User: The target is a DUF7344 domain-containing protein from unclassified Candidatus Nanohaloarchaea.

Target sequence: MSLDDTLRLLADEKRRDMLYALEKSDSDSFTYSEVIDALREGGEEMEDYRERLRLEMSHVHLPKMEVNGVVDYDESSEVITYESNEEIRELLGFVEELD

Starting nanobody, numbered sequentially: EVQLVESGGGLVQPGGSLRLSCAASGRTSSLAIMAWFRQAPGQEREFVAGIILRTGRTLYADSVRGRFTNSRDNSKNTLYLQMNSLRAEDTAVYYCAAIELTLSGDNYDLSIRYYWGQGTLVTVSS

Co-folded model of the target and the binder:
Amino acid sequence: MSLDDTLRLLADEKRRDMLYALEKSDSDSFTYSEVIDALREGGEEMEDYRERLRLEMSHVHLPKMEVNGVVDYDESSEVITYESNEEIRELLGFVEELD
Amino acid sequence: EVQLVESGGGLVQPGGSLRLSCAASGRTSSLAIMAWFRQAPGQEREFVAGIILRTGRTLYADSVRGRFTNSRDNSKNTLYLQMNSLRAEDTAVYYCAAIELTLSGDNYDLSIRYYWGQGTLVTVSS
Repeated sequence: MSLDDTLRLLADEKRRDMLYALEKSDSDSFTYSEVIDALREGGEEMEDYRERLRLEMSHVHLPKMEVNGVVDYDESSEVITYESNEEIRELLGFVEELD
Repeated sequence: EVQLVESGGGLVQPGGSLRLSCAASGRTSSLAIMAWFRQAPGQEREFVAGIILRTGRTLYADSVRGRFTNSRDNSKNTLYLQMNSLRAEDTAVYYCAAIELTLSGDNYDLSIRYYWGQGTLVTVSS
């Protein structure tokens, strides 16, 4: 995976938040619900919001992450497998410190 | 606004070593990353090695890990690539890149801007 591809993957704030959640976990396998729960801050519990996140994740973010070899995912089981990536870790840390 | 000048390319035998340099000048304060990319004939440009300027952390493509080392001088305006244990597949034009990253204030999307040098040819051949 090239640096350019990695930076483009990190361009979207929600995708950065997904990757941060995946990197912080001790597990390499996640359900869609687990990732959606990690993206929710401040206690937002509306079912419509959860469904919009699920659709955006499954149709936009997971495909881009899979094409770059960062995740594998299965829509029927709603399971995501994450492969830890040193470039992602280092660049996420940098982007989080941008002012 | 940012100028990059590479040097150090040449012909070297397999197993040999070569050191590339990249001098950056101009408006360098906004740069986040300096990196080396390479492009072999008929192939897409690929990432080789990079350094995050703020922290000094280095990043490497798997194909060069353990053989290539990024470093910079104390002024942090010159990036070096030490290439050891060179192989025929390392033959390429090597480009220095400087990368500016900014966050949009409205939606926090990351803007990515590249500045490129002209490239220096490395040929690994018997």

Model: All structures and outcomes here are computed predictions, untested by experiment.

User: In the binder, A35 grazes target L3, D109 lies near target D12, I112 rests against target L7 and R8, and Y114 hydrogen-bonds to target D4. Would binding be better or worse after A35Y+D109V+I112Q+Y114H?

Model: Worse, by prediction. The mutant has no reliable placement, so no single mutation can be blamed. The starting design remains the incumbent.

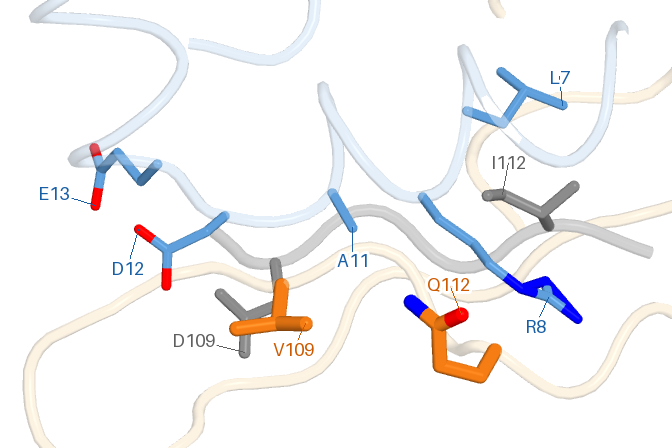
D109V and I112Q near target L7, R8 and D12, with old side chains gray, new ones orange and target residues blue. The close-ups each come from a single predicted structure, whose polar contacts are dashed; only those that persist from model to model count as bonds in the text.

User: Binder I52 contacts target E90 and F94, and binder N107 brushes target E13. Would I52D+N107S+I112R bind any differently from the incumbent?

Model: Yes, far more weakly in the prediction, with no settled pose. Like charges may contribute, with the aspartate near target E90 and the arginine near target R8.

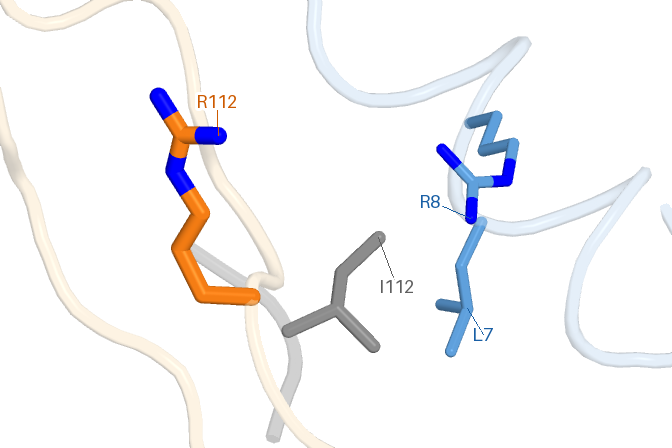
I112R beside target L7 and R8.

User: Binder I99 sits against target L3 and L7. Does I99P+Y114H strengthen the hold?

Model: No, predicted binding gets much weaker, and the pose is uncertain. Proline may distort the base of CDR3, though histidine could also cost the bond to target D4.

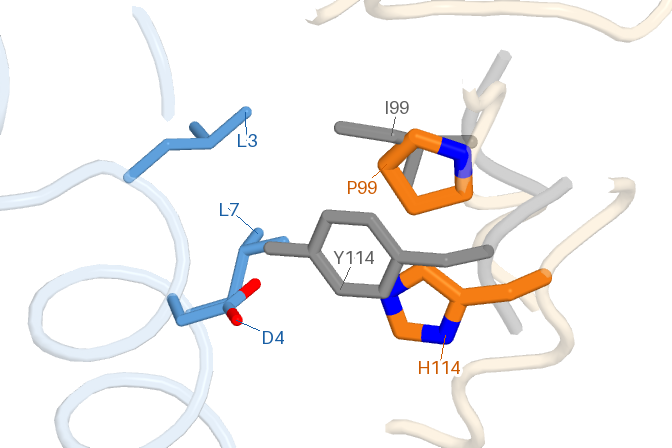
I99P and Y114H with target L3, D4 and L7.

User: Binder L110 touches target A11 and V95 and forms a backbone hydrogen bond with that alanine. What is the impact of D109E+L110F+Y114I?

Model: Predicted binding strength drops sharply, leaving no dependable pose. Isoleucine cannot make tyrosine's side-chain hydrogen bond, but that is only one possible cause.

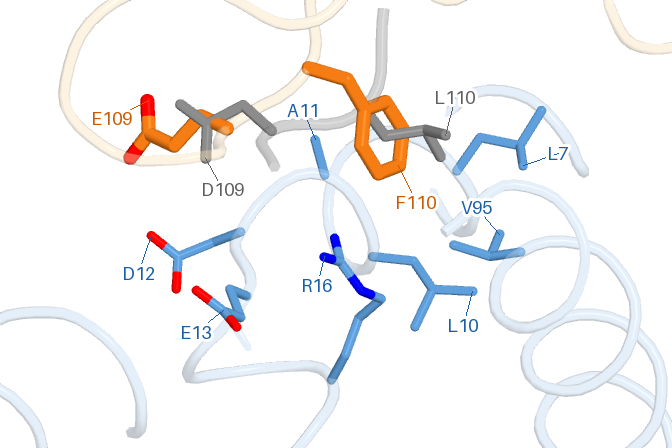
L110F and D109E near target A11, D12 and V95.

User: Binder Y108 leans on target E13, and its backbone hydrogen-bonds to target R16. Better or worse after Y108G?

Model: Better, the prediction says, and this becomes the incumbent. Glycine keeps the bond to target R16, while binder D109 gains one to the backbone of target E13. Shedding the ring probably lets the loop settle more favorably.

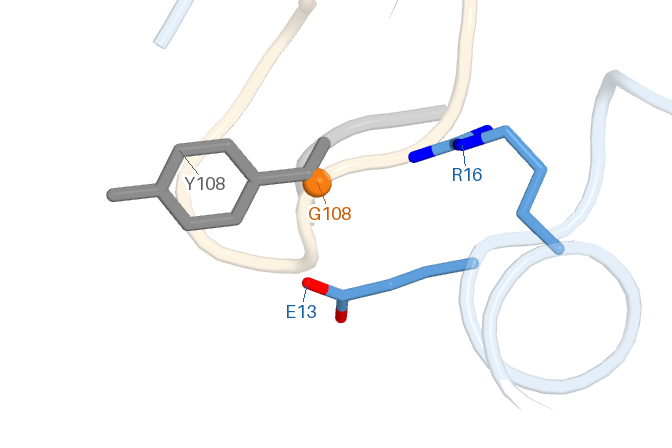
Y108G with target E13 and R16.

User: Binder T58, in CDR2, makes no lasting target contact. Would T58L change binding?

Model: No, predicted binding is essentially the same. Leucine also stays clear of the target, which likely explains it. The incumbent stays.

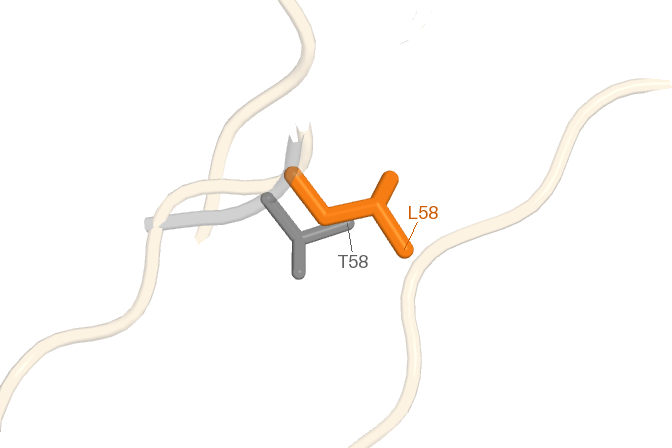
T58L, with no target residue close enough to draw.

User: Binder D109 now bonds to target E13, and binder Y114 still bonds to target D4. Does D109E+Y114A tighten the grip?

Model: No, it is predicted to loosen greatly, with no trustworthy pose. Glutamate lengthens an acid beside target D12, and alanine removes a hydrogen-bonding group. Either could matter.

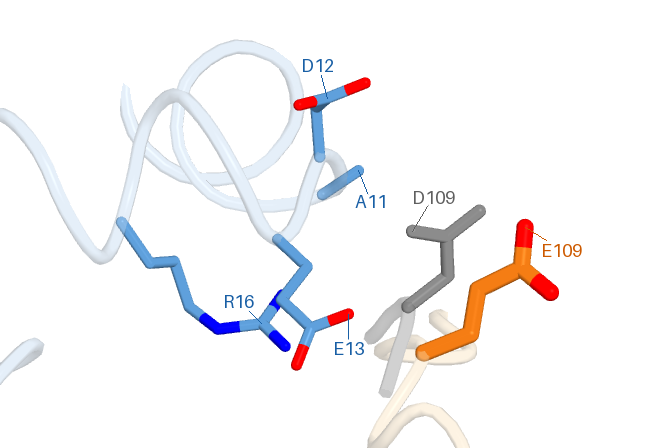
D109E near target D12 and E13.

User: What is the impact of D109N alone, at that same spot beside target D12?

Model: Predicted binding strength is about unchanged, so the incumbent stays. Asparagine keeps the bond to the backbone of target E13 and removes the like-charge pairing, which suggests that repulsion costs little.

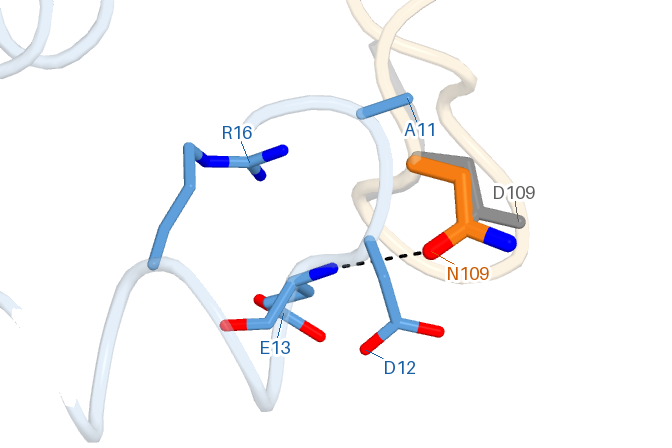
D109N near target D12 and E13.

User: Binder L101 nestles against target L7 and F94, and binder G108 bonds to target R16. Better or worse after L101F+G108W?

Model: Far worse, by prediction, and the mutant finds no clear placement. Both mutations add bulk, so crowding is plausible.

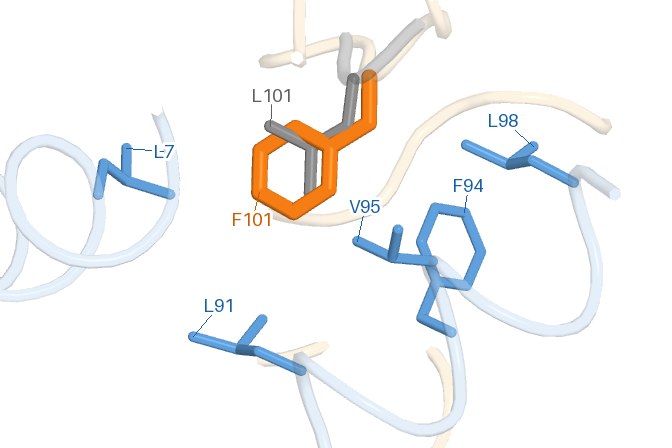
L101F among target L7, F94, V95 and L98.

User: Binder R54 touches target F94, bonds to the backbone of target E90 and salt-bridges target E97. Binder T55 hydrogen-bonds to target E90. Would R54K+T55R+D109N bind differently?

Model: Yes, more strongly in the prediction, making it the incumbent. Binder K54 only skims target F94, but binder R55 lies against that ring and salt-bridges both glutamates. Binder N109 keeps its bond to target E13. D109N was neutral alone, so the CDR2 pair probably drives the gain by positioning its positive charge better.

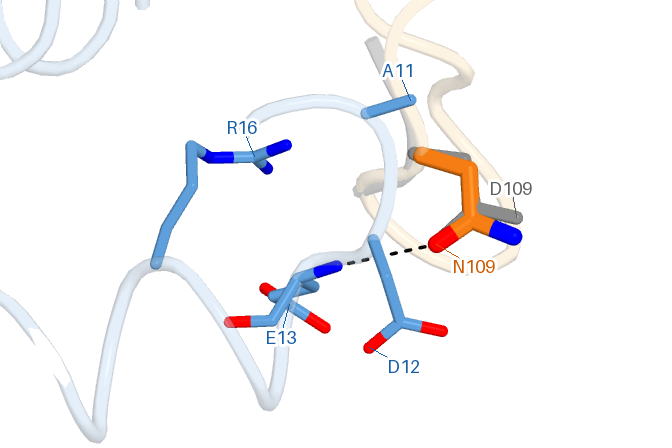
D109N with target A11, D12, E13 and R16.

User: Binder L59 contacts target E86, E90 and L91, while binder G108 and L110 hold target R16 and A11 through backbone bonds. Does L59W+G108F+L110F strengthen binding?

Model: No, predicted binding gets much weaker. Binder W59 hydrogen-bonds to target E87, binder F108 touches target E13, and binder F110 adds target L7 and L10. Yet binder I33 loses target L7, and binder I52 loses target L91. The rings may be displacing neighboring packing.

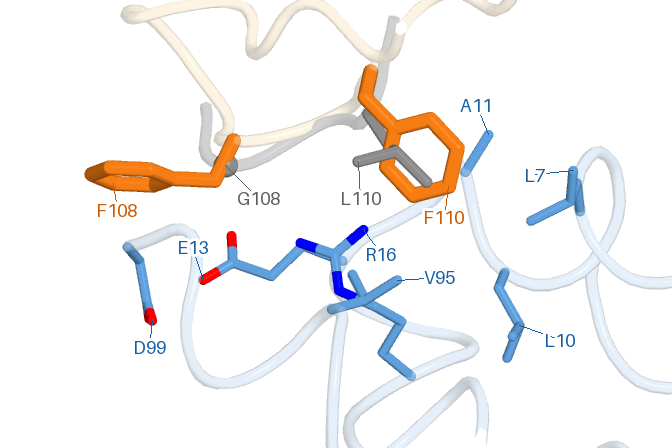
L110F and G108F near target L7, A11, E13 and V95.

User: Binder I52 now touches target E90, L91 and F94, and binder L110 still meets target A11 and V95. What is the impact of I52F+L110I?

Model: Predicted binding strength decreases. Binder I110 keeps its contacts and adds target R16, but binder F52 loses target F94. Binder R55 also loses that ring and its bridge to target E97, which binder K54 picks up. A disturbed CDR2 fit seems the likelier cause.

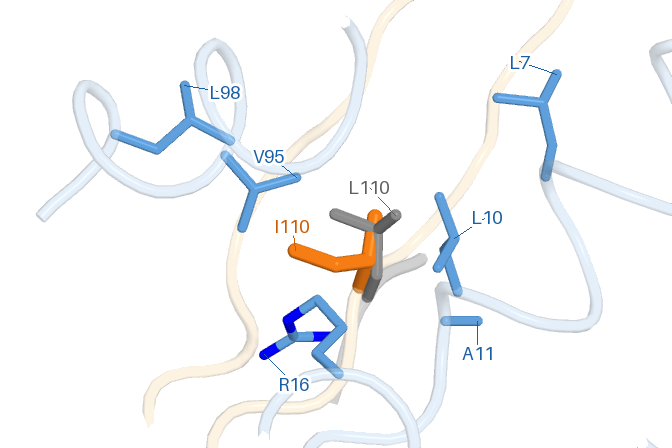
L110I near target A11, R16 and V95.

User: Binder I99 contacts target L7, binder N107 grazes target E13, and binder N109 bonds to that glutamate's backbone. Better or worse after I99V+N107H+N109H?

Model: Worse, according to the prediction. The shorter binder V99 hardly reaches target L7, binder H107 still only grazes, and binder H109 shifts its bond to the backbone of target A11. Thinner packing or the shifted bond could be responsible.

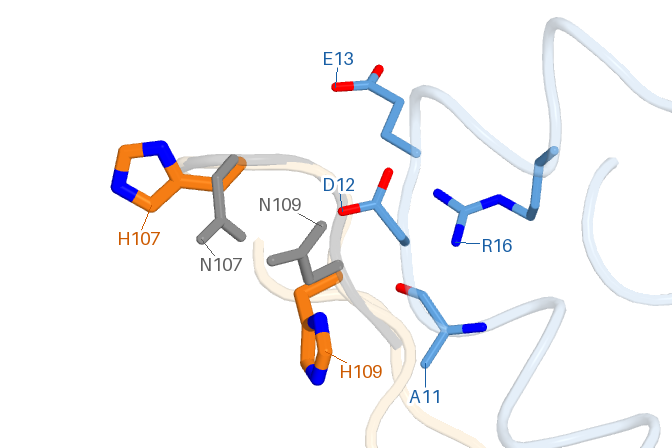
N109H and N107H near target A11, D12 and E13.

User: Binder L103 rests on target L98 and D99, and binder G105 has no persistent contact. Would L103I+G105P bind differently?

Model: Yes, it is predicted to bind more strongly and becomes the incumbent. Binder I103 only brushes target R16, V95, L98 and D99, and the proline has no steady partner. The contacts don't explain the gain, though a stiffer CDR3 might.

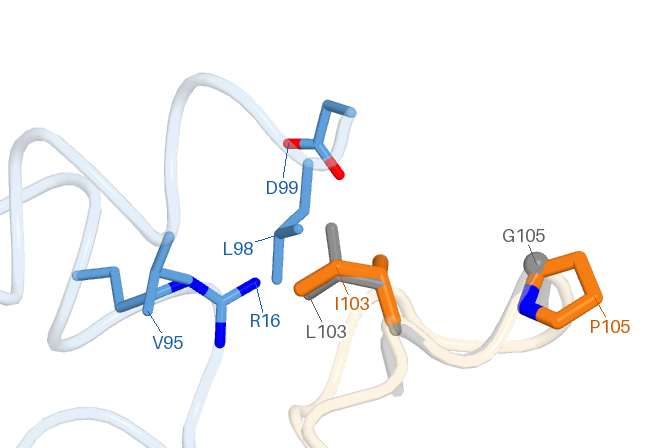
L103I and G105P near target R16, V95, L98 and D99.

User: Binder R57 salt-bridges target E90, while binder T102 makes no steady contact. Does R57A+T102P strengthen the hold?

Model: No, predicted binding weakens greatly, and no pose is convincing. The cause could be the missing bridge or a proline bending CDR3 beside binder L101.

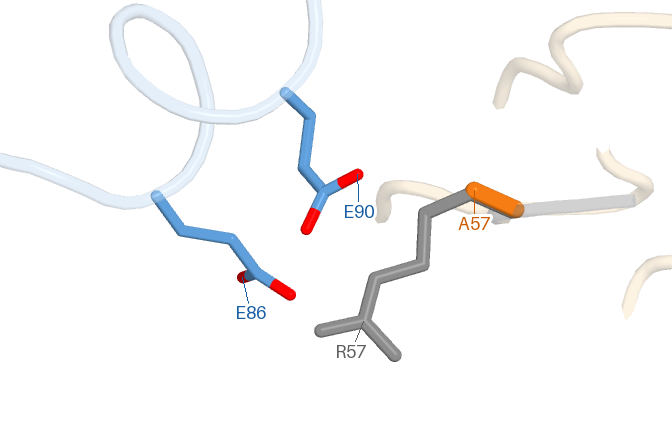
R57A near target E86 and E90, with the mutant laid onto the earlier design's pose.

User: Binder T58 and S111 lack lasting contacts, and binder N107 skims target E13. What is the impact of R57A+T58L+N107T+S111D?

Model: Predicted binding strength increases, giving a new incumbent. Binder A57 touches target E90 without a bridge, and the other mutated residues make little or no contact. Elsewhere, binder F37, F47 and L110 gain target D4, M1 and L10 respectively, perhaps through slight reseating. No single mutation earns the credit, but the bridge appears dispensable, casting suspicion on T102P in the previous mutant.

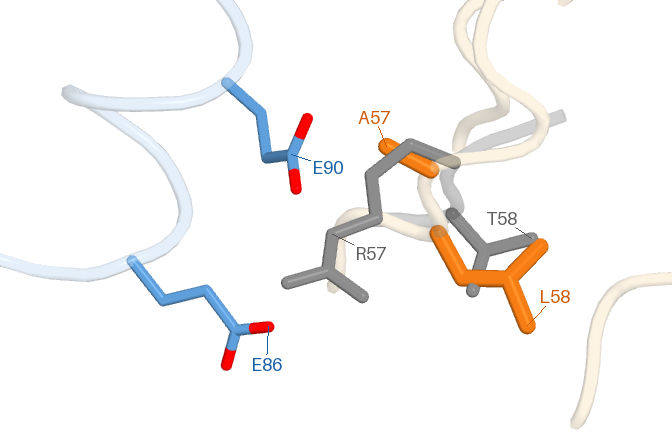
R57A and T58L near target E86 and E90.

User: Binder R55 bridges target E90 and E97 and lies on target G93 and F94. Binder L101 contacts target L7 and F94. Better or worse after R55P+L101F?

Model: Much worse, by prediction. Binder F101 additionally reaches target V95 and L98, but binder P55 has no stable contact, and binder I33, F37 and F47 each lose a partner. Losing the arginine probably hurts, though the larger ring may contribute.

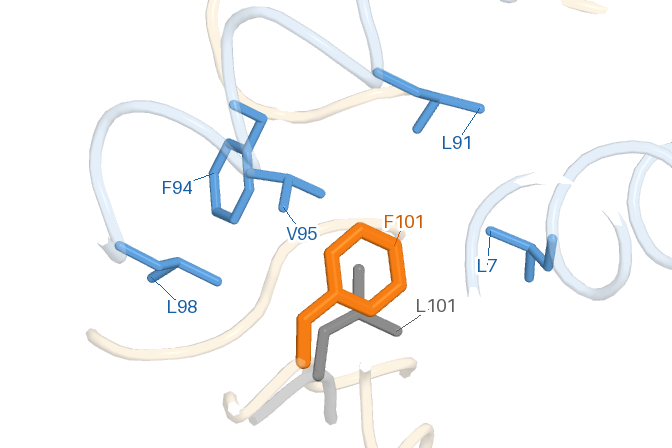
L101F with target L7, F94, V95 and L98.

User: Binder I33 sits against target L3 and L7, binder N109 bonds to target E13, and binder L110 contacts target L10, A11 and V95. Would I33Y+N109I+L110I bind differently?

Model: Yes, far more weakly in the prediction, without a credible pose. Tyrosine may crowd the target's leucines, and adjacent branched isoleucines may strain CDR3.

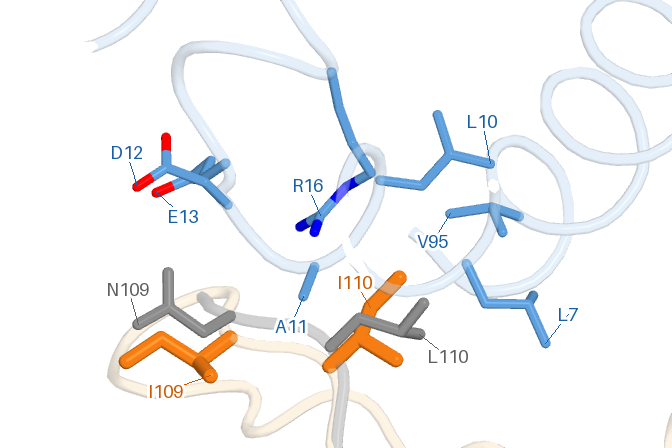
L110I and N109I near target L10, A11, E13 and V95.

User: Binder I33 and L101 share target L7, binder R55 bridges the glutamates, and binder G108 bonds to target R16. Does I33Y+R55K+L101G+G108P strengthen binding?

Model: No, predicted binding gets far weaker, and the placement is unresolved. Glycine strips away hydrophobic packing and proline restricts the backbone, but their effects can't be separated from the other mutations.

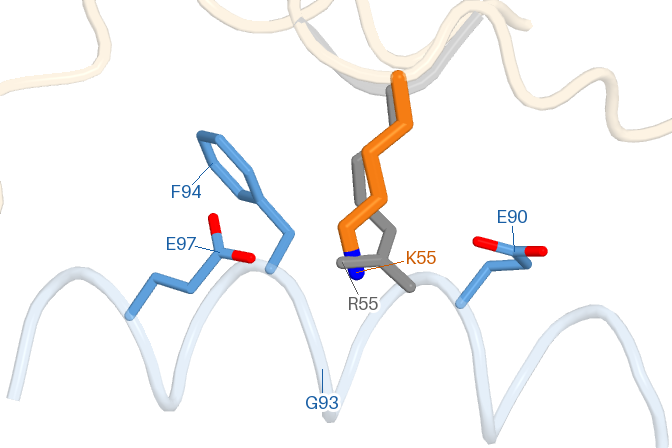
R55K near target E90, F94 and E97, with the mutant laid onto the earlier design's pose.

User: Which design is best overall?

Model: The incumbent, carrying R54K+T55R+R57A+T58L+L103I+G105P+N107T+Y108G+D109N+S111D. It is predicted to bind far better than the start, with a confidently modelled interface.

Final sequence: EVQLVESGGGLVQPGGSLRLSCAASGRTSSLAIMAWFRQAPGQEREFVAGIILKRGALLYADSVRGRFTNSRDNSKNTLYLQMNSLRAEDTAVYYCAAIELTISPDTGNLDIRYYWGQGTLVTVSS

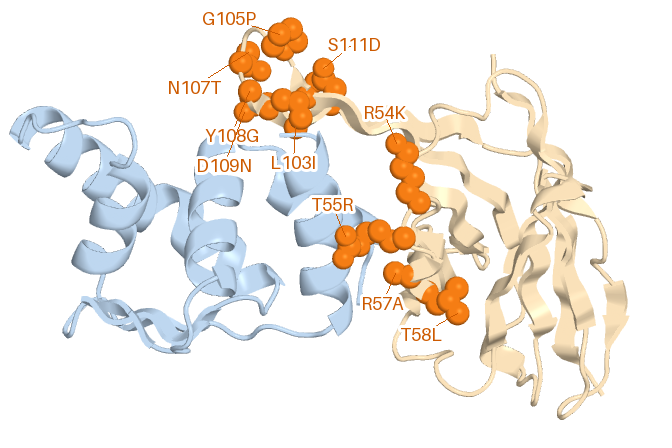
The whole final complex, target pale blue and binder pale orange, with side chains that differ from the start as orange spheres.

User: What does this target want from a binder?

Model: The predictions favor medium-sized aliphatic side chains against its hydrophobic helix faces. Binder I33, I99, L101 and I112 gather around target L7, binder I52 and L59 cover target L91, and binder L110 meets target L10, A11 and V95. Framework F37 and F47 cover the target's N-terminus.

They also favor arginine at binder position 55, lying on target F94 between E90 and E97. In CDR3, they favor glycine at 108, whose benefit is the only one shown in isolation, and asparagine or aspartate at 109. These residues and binder L110 hydrogen-bond to target R16, E13 and A11, with a backbone atom involved in each bond.

The predictions argue against aromatic rings at binder positions 33, 52, 59, 101, 108 and 110, replacing Y114, and proline at 55, 99, 102 or 108, although proline at 105 is tolerated. Those warnings rest mostly on combined mutations, so each is tentative.